# Mutating a nanobody against a pyridoxamine 5'-phosphate oxidase family protein

The target was a pyridoxamine 5'-phosphate oxidase family protein from Actinospicaceae.

Target sequence: MSTSDTKPLAEIAPAQAIDLLASREVGRLVYTRRALPAITPVNYAVREGAVWIWTASTSSLAQAVRGAVVAFEVDEIDREARDGWSVVVLGVAELVVAPYELEQARELGPDPWVSGRREHLVRIPLQVVTGRRIGAAVADPAAAPAAARPGRLGSAAWSGLSEPLAPAGP

Starting nanobody, numbered sequentially rather than by an antibody scheme: QVQLVESGGGLVQPRGSLRLSCAASGFNIRYFSMSWYRQAPGKEREMVSTIRHNGSITNYSDSVKGRFTISRDNAKNTVYLHMNSLKPEDTAVYYCNAGDPYPIPWGQGTQVTVSS

A model of the two together, with the target as the first chain:
């Protein structure tokens, strides 16, 4: 068969990519642990201009993400239609540990799928949001096509909990 | 395109009231804290009030506490500022924005003038 089944790859505007990001409940956190890449599926919420993830105080995740640049990825791919979308967030991850800050931020975390220790919150500001779409997306409640690239790091993060983003590497 | 349109300003007598609206399009405010700011002639823009995505926590600058109330209607993609007990010092152009980390262009604002 010819290549007529191939579909275009298009960029999604950051605002539309945020709607897609918020339309799912599980994504993949990509971070560095002991100088190696780590990828962990996590339940998350999108609120207050950030991705929020509950974690246990003793987790390797909690130790690895404080002040580190991380990536967060969510996608939905329809194998039969050969279409779908992906969204990547880059941001400086912050860990909310202090009891008074946690109390003010508690409602920002996701409703968990499984019971577990919700001791600390990881915050990933929506500093750089990049979306890609293959073909016509399966109907997604928030997804309207848009073609803008965010292209940069770093509006100020949630001011109560974070420092300004350090520049990404070269 | 992302846009914020402020409205509801006007000329009002001291101790009067106004209700400002901020209509957003091109993005969904339900994922963001939203804030009102104001800028008087010759001064820097200053934060007036902030409201969380679901309305659960609100904050106010000391100069407006007890007089102004911020609210939001996420279904209408709109934020409000109810201003009571207005003073001449409240005269300014009022703007809304999400602030950070997502860069939202400023709207034109809405002028509030409290007669002296």
């Amino acid at each position: 068969m010819s290549t007529s089944d191939t579909k275009p790859l298009a960029e999604i505007a950051p605002a539309q990519a945020i709607d897609l990001l918020a339309s799912r409940e599980v994504g993949r956190l990509v971070y560095t642990r002991r100088a190696l890449p780590a990828i962990t599926p996590v339940n998350y919420a999108v609120r207050e201009g950030a991705v929020w993830i509950w974690t246990a105080s003793t987790s390797s995740l909690a130790q690895a993400v404080r002040g580190a640049v991380v990536a967060f990825e969510v996608d939905e791919i329809d194998r039969e239609a050969r279409d779908g979308w992906s969204v990547v967030v880059l941001g400086v991850a912050e860990l909310v540990v202090a009891p008074y800050e946690l109390e003010q931020a508690r409602e920002l975390g996701p409703d968990p799928w499984v019971s577990g220790r919700r001791e600390h919150l990881v915050r990933i500001p929506l500093q750089v949001v990049t979306g890609r779409r293959i073909g016509a997306a399966v109907a997604d409640p928030a997804a309207a096509p848009a073609a803008a690239r965010p292209g940069r790091l770093g509006s100020a993060a949630w001011s109560g909990l974070s420092e300004p983003l350090a520049p990404a590497g070269p | 395109q992302v846009q914020l349109v402020e409205s509801g300003g006007g000329l009002v007598q001291p101790r009067g009231s106004l209700r400002l609206s901020c209509a957003a399009s091109g993005f969904n405010i339900r994922y963001f804290s939203m804030s009102w700011y104001r800028q008087a002639p010759g001064k820097e823009r200053e934060m007036v009030s902030t409201i969380r995505h679901n309305g659960s926590i609100t904050n106010y600058s000391d100069s407006v506490k007890g007089r102004f109330t911020i609210s939001r209607d996420n279904a209408k993609n709109t934020v409000y500022l109810h201003m009571n007990s207005l003073k001449p010092e409240d005269t300014a152009v009022y703007y809304c924005n999400a602030g950070d980390p997502y860069p939202i262009p400023w709207g034109q604002g809405t002028q509030v003038t409290v007669s002296s």

All complexes here were modeled, and every binding outcome was predicted from them rather than measured.

## Step 1: N28S

N28S, in CDR1, was predicted to be harmful, so the starting design remained the baseline. The asparagine had only grazed target D19, and the serine variant could not be placed reliably. So faint a contact did not explain the loss.

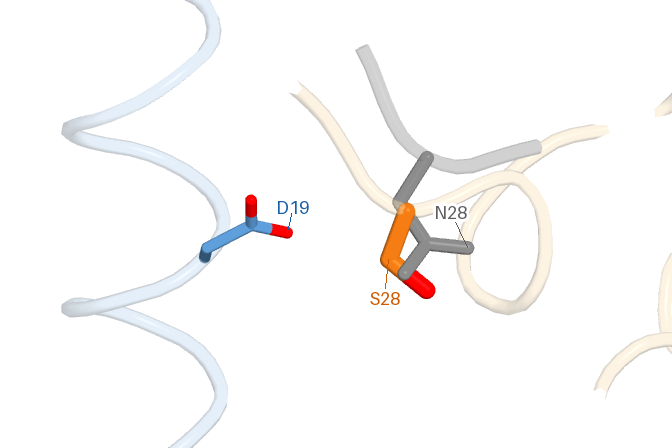
N28S near target D19, with the old side chain in gray, the new one in orange and the target residue in blue. Throughout, dashed lines are the polar contacts of just the one model drawn; the text counts only contacts that most of the models share.

## Step 2: Y31Q+R52N+S56G

Y31Q+R52N+S56G was computed to be unfavorable and was dropped. In CDR1, Y31 had rested against target helix residues I18, D19 and A22, hydrogen bonding to D19 and, backbone to backbone, to E48 and G49. In CDR2, R52 had lain against target E48, bonded to the Q104 backbone and formed a salt bridge with E107, which also accepted a hydrogen bond from binder S56.

No dependable pose emerged. Removing an aromatic ring, a positive charge and a hydroxyl together left the responsible mutation unclear.

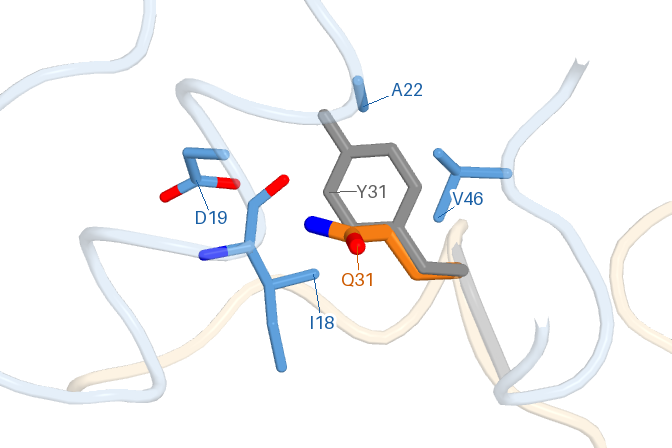
Y31Q with target I18, D19, A22 and V46, the variant overlaid on the earlier pose.

## Step 3: D100L

D100L, in CDR3, was predicted to be harmless but no improvement, and the baseline kept its aspartate. Although the pose shifted, neither side chain held a steady target contact, which may be why trading a charge for a hydrophobic group mattered little.

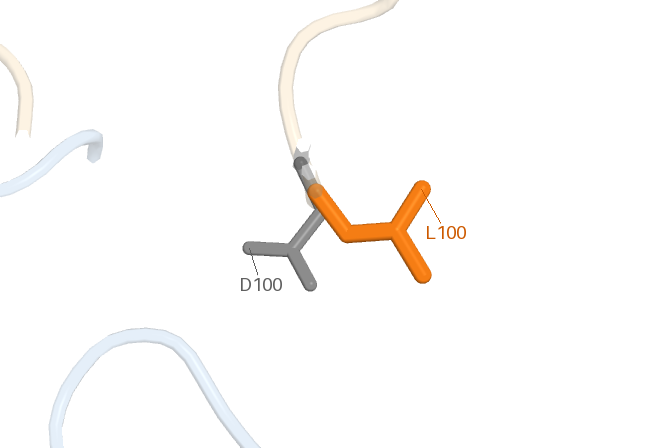
D100L, with the old binder overlaid on the new pose and no target residue close enough to draw.

## Step 4: P101G

The CDR3 mutation P101G was computed to be favorable and entered the baseline. Proline had sat against target G49, P125 and L126, whereas glycine made no lasting contact. Binder S33 also lost its backbone hydrogen bond to target E48. These losses did not explain the gain, though removing proline's rigid ring may have let the loop adopt a less strained shape.

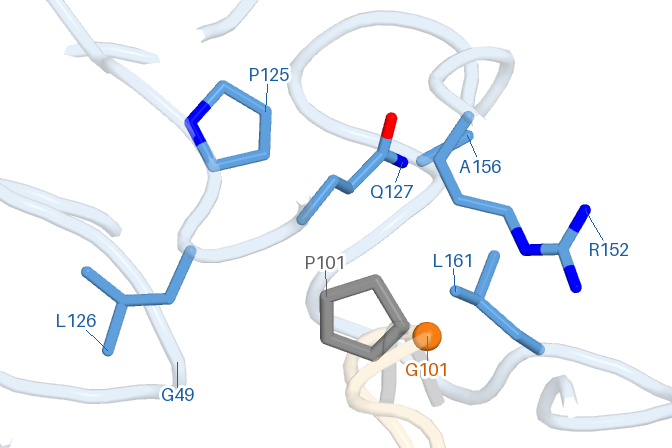
P101G among target residues including G49, P125, L126 and Q127.

## Step 5: G99Y

G99Y was predicted to be very harmful and was discarded. This CDR3 glycine had no stable contact with the target, and with tyrosine the binding mode became uncertain. The loop may have lacked room for a ring, or needed backbone angles that glycine reaches most easily.

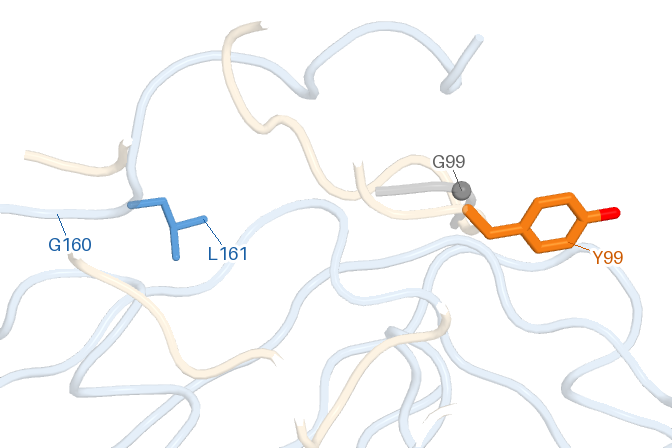
G99Y with target G160 and L161.

## Step 6: P105V

Farther along CDR3, P105V was computed to be strongly unfavorable, and the baseline stood. The proline had not consistently touched the target, and the valine variant found no convincing pose. Contacts gave no explanation, but proline's restricted backbone may have supported the loop here, unlike at position 101.

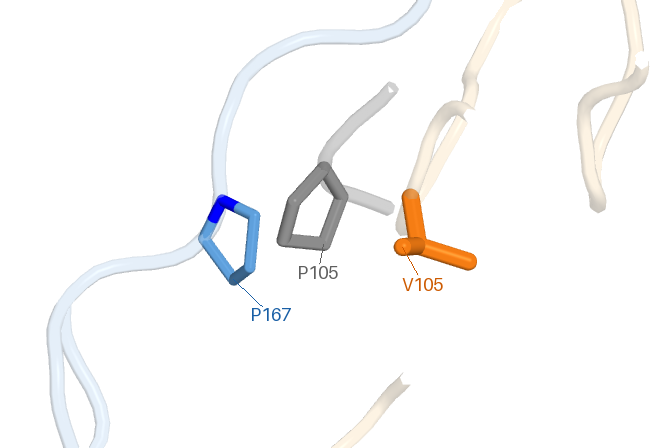
P105V with target P167, the variant overlaid on the earlier pose.

## Step 7: N97Y

N97Y, at the base of CDR3, was predicted to be highly harmful and was left behind. The asparagine had no steady partner on the target, yet replacing it left the complex poorly defined. One possibility is that the bulkier tyrosine disturbed the loop's footing.

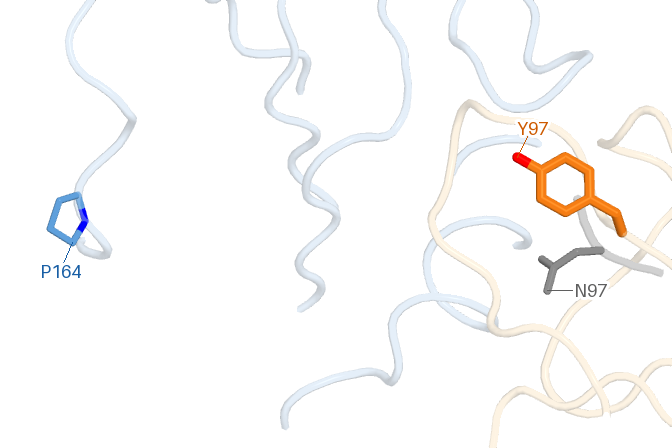
N97Y with target P164.

## Step 8: Y31P+G101F+Y102W

Together, Y31P+G101F+Y102W were computed to be very unfavorable, and none was kept. In the baseline, binder Y31 had covered the target helix and bonded to the E48 and G49 backbone, binder Y102 had leaned on target I18, and G101 had no persistent contact.

The variant had no trustworthy pose. Proline lacks both an aromatic ring and a backbone NH, making Y31P a plausible cause, but the enlarged CDR3 side chains could also have contributed.

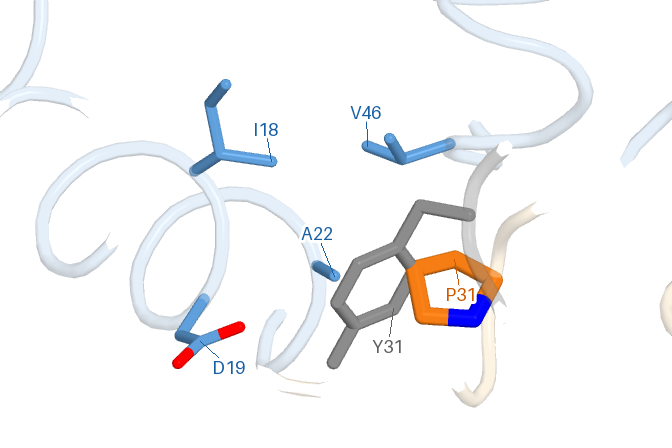
Y31P with target I18, D19, A22 and V46.

## Step 9: N54I

In CDR2, N54I was predicted to be severely harmful, so asparagine stayed. Its amide had donated a hydrogen bond to target E107. The variant could not be positioned with confidence, but an isoleucine side chain cannot make that bond and would probably be a poor neighbor for a carboxylate.

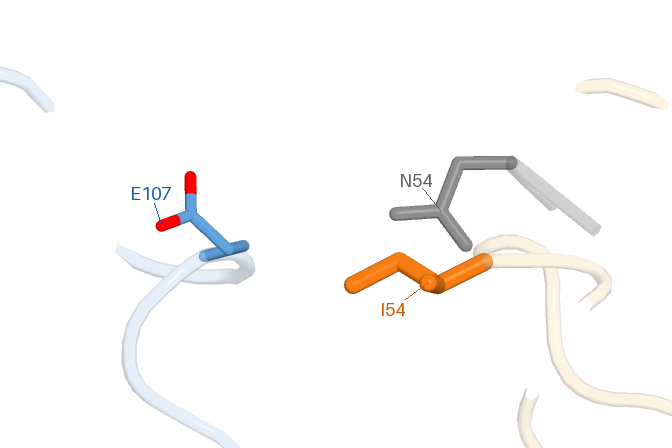
N54I with target E107.

## Step 10: F27V

F27V, in CDR1, was predicted to be helpful and joined P101G in the baseline. Phenylalanine had only brushed target A15, while valine packed against it in a shifted pose. The compact side chain may have let the loop settle more closely onto this helix, since a larger hydrophobic group does not always fit better.

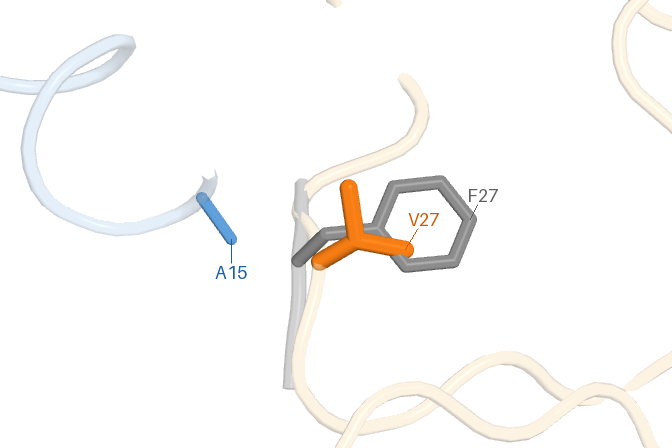
F27V with target A15.

## Step 11: G26R+H53Y+D100Y

Spanning all three CDRs, G26R+H53Y+D100Y was computed to be favorable and became the new baseline. Binder R26 merely skimmed target A15, as glycine had. Y53 kept histidine's packing on target R47 and E48 and its backbone bond to E48, gave up the side-chain bond to E48, and reached L108.

Binder D100 had by now been lying against target E48 and bonding to the G49 backbone. Y100 instead hydrogen bonded to target R123 and packed against R123 and P125. Elsewhere, binder S33 regained its backbone bond to target E48, and binder Y102 exchanged contact with target L126 for P14.

The tyrosine rings plausibly covered more nonpolar surface, but no mutation was tested alone, so the credit belonged to the set.

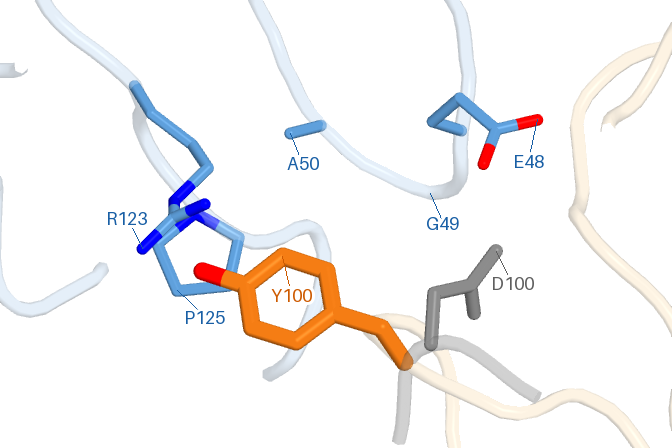
D100Y with target E48, G49, A50, R123 and P125.

## Step 12: R30L+Y100K+G101K

R30L+Y100K+G101K was predicted to be very harmful and was not adopted. Binder R30, in CDR1, had lightly touched target D19. In CDR3, Y100 had engaged target R123 and P125, and G101 had just reached G49, P125 and L126.

The variant's placement was uncertain. Lysine at 100 may have been repelled by target R123, and lysine at 101 may have been crowded, but neither effect could be separated from that of R30L.

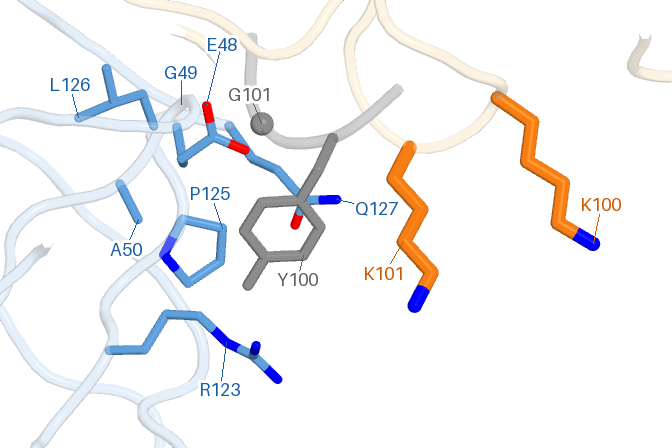
G101K and Y100K with target residues including G49, R123, P125 and L126, the variant overlaid on the earlier pose.

## Step 13: R52M

R52M was computed to be unfavorable, leaving the baseline unchanged. The CDR2 arginine had paired with target E107, bonded to the Q104 backbone and rested on L108. In a shifted pose, methionine lay against target E48 and W158.

Binder Y53 gained a hydrogen bond to target R47, and Y100 gained packing on G49, but binder N54 and S56 both let go of target E107. The new contacts apparently could not replace the polar network around that glutamate.

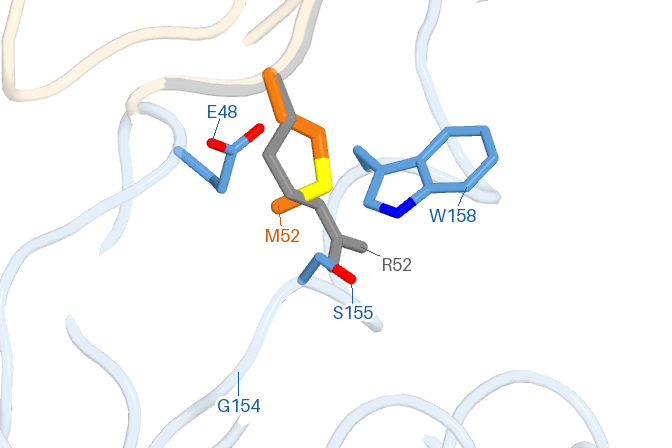
R52M with target E48, G154, S155 and W158, the old binder overlaid on the new pose.

## Step 14: S56Y

The CDR2 mutation S56Y was predicted to be harmful and was set aside. Serine had hydrogen bonded to target E107, while tyrosine found no steady partner. Binder N54 also lost its bond to E107, R52 its packing on target L108, and S33 its backbone bond to target E48. Tyrosine probably carried its hydroxyl too far out to stand in for serine.

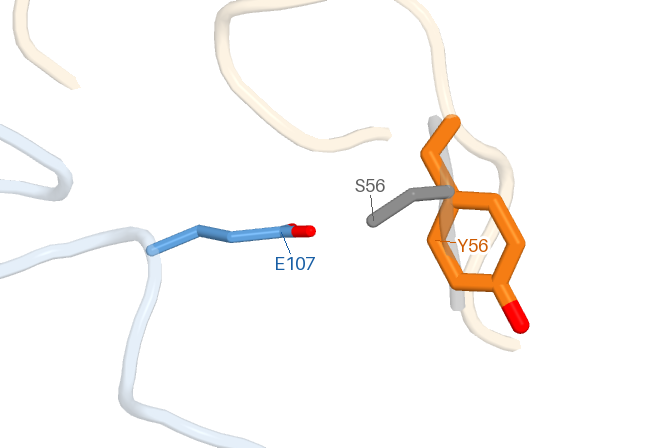
S56Y with target E107.

## Step 15: G101M

G101M was computed to be strongly unfavorable, so glycine remained in CDR3. It had made only glancing contact with target G49, P125 and L126, and methionine yielded no reliable pose. Glycine had also outperformed proline, and the combinations containing phenylalanine or lysine had fared badly, all suggesting a need for smallness or flexibility here.

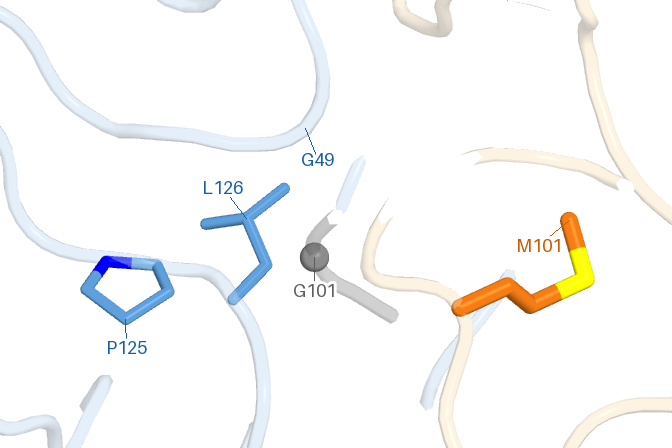
G101M with target G49, P125 and L126, the variant overlaid on the earlier pose.

## Step 16: R52D+N54Y+S56R

R52D+N54Y+S56R was predicted to be highly harmful and was rejected. All three original CDR2 side chains had engaged target E107. Afterward, binder R56 formed a salt bridge with E107 and Y54 packed on target L108, but D52 put a negative charge near target E48.

Binder Y100 gained contact with target G49, while Y53 left L108 and S33 lost its backbone bond to E48. Charge repulsion and lost hydrogen bonds may have outweighed the relocated salt bridge, though no single mutation could be blamed.

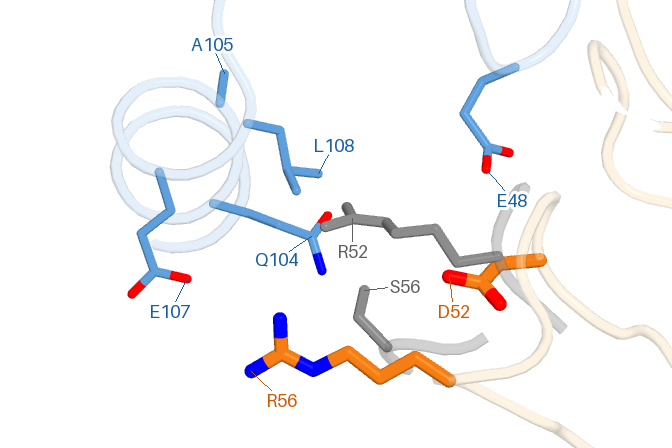
R52D and S56R with target E48, Q104, A105, E107 and L108.

## The final design

The best design was the baseline from step 11, carrying G26R+F27V+H53Y+D100Y+P101G. It was computed to be far more favorable than the start, with a confidently modeled interface.

Final sequence: QVQLVESGGGLVQPRGSLRLSCAASRVNIRYFSMSWYRQAPGKEREMVSTIRYNGSITNYSDSVKGRFTISRDNAKNTVYLHMNSLKPEDTAVYYCNAGYGYPIPWGQGTQVTVSS

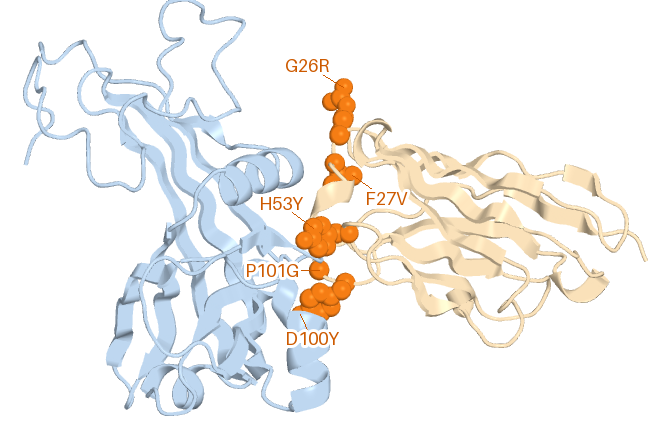
The whole final complex, with the target in pale blue, the binder in pale orange and side chains that differ from the start as orange spheres.

## What this target wants from a binder

The predictions favored a polar CDR2 grip on target E107, with a positive arginine at binder position 52 and short hydrogen bond donors at 54 and 56. In CDR1, they favored a compact valine at 27 against target A15. The best design retained Y31 across target I18, D19 and A22, with binder residues 31 to 33 holding the E48 and G49 loop.

Tyrosines lined the rest of the preferred interface: binder Y53 on target R47, E48 and L108, Y100 on R123 and P125, and Y102 on P14 and I18. The evidence for Y53 and Y100 came jointly with R26.

The models disfavored removing E107's partners or replacing glycine at 101 with a large residue, and probably an acidic residue at 52. They also favored leaving binder N28, N97, G99 and P105 in place, even though these made little or no contact with the target.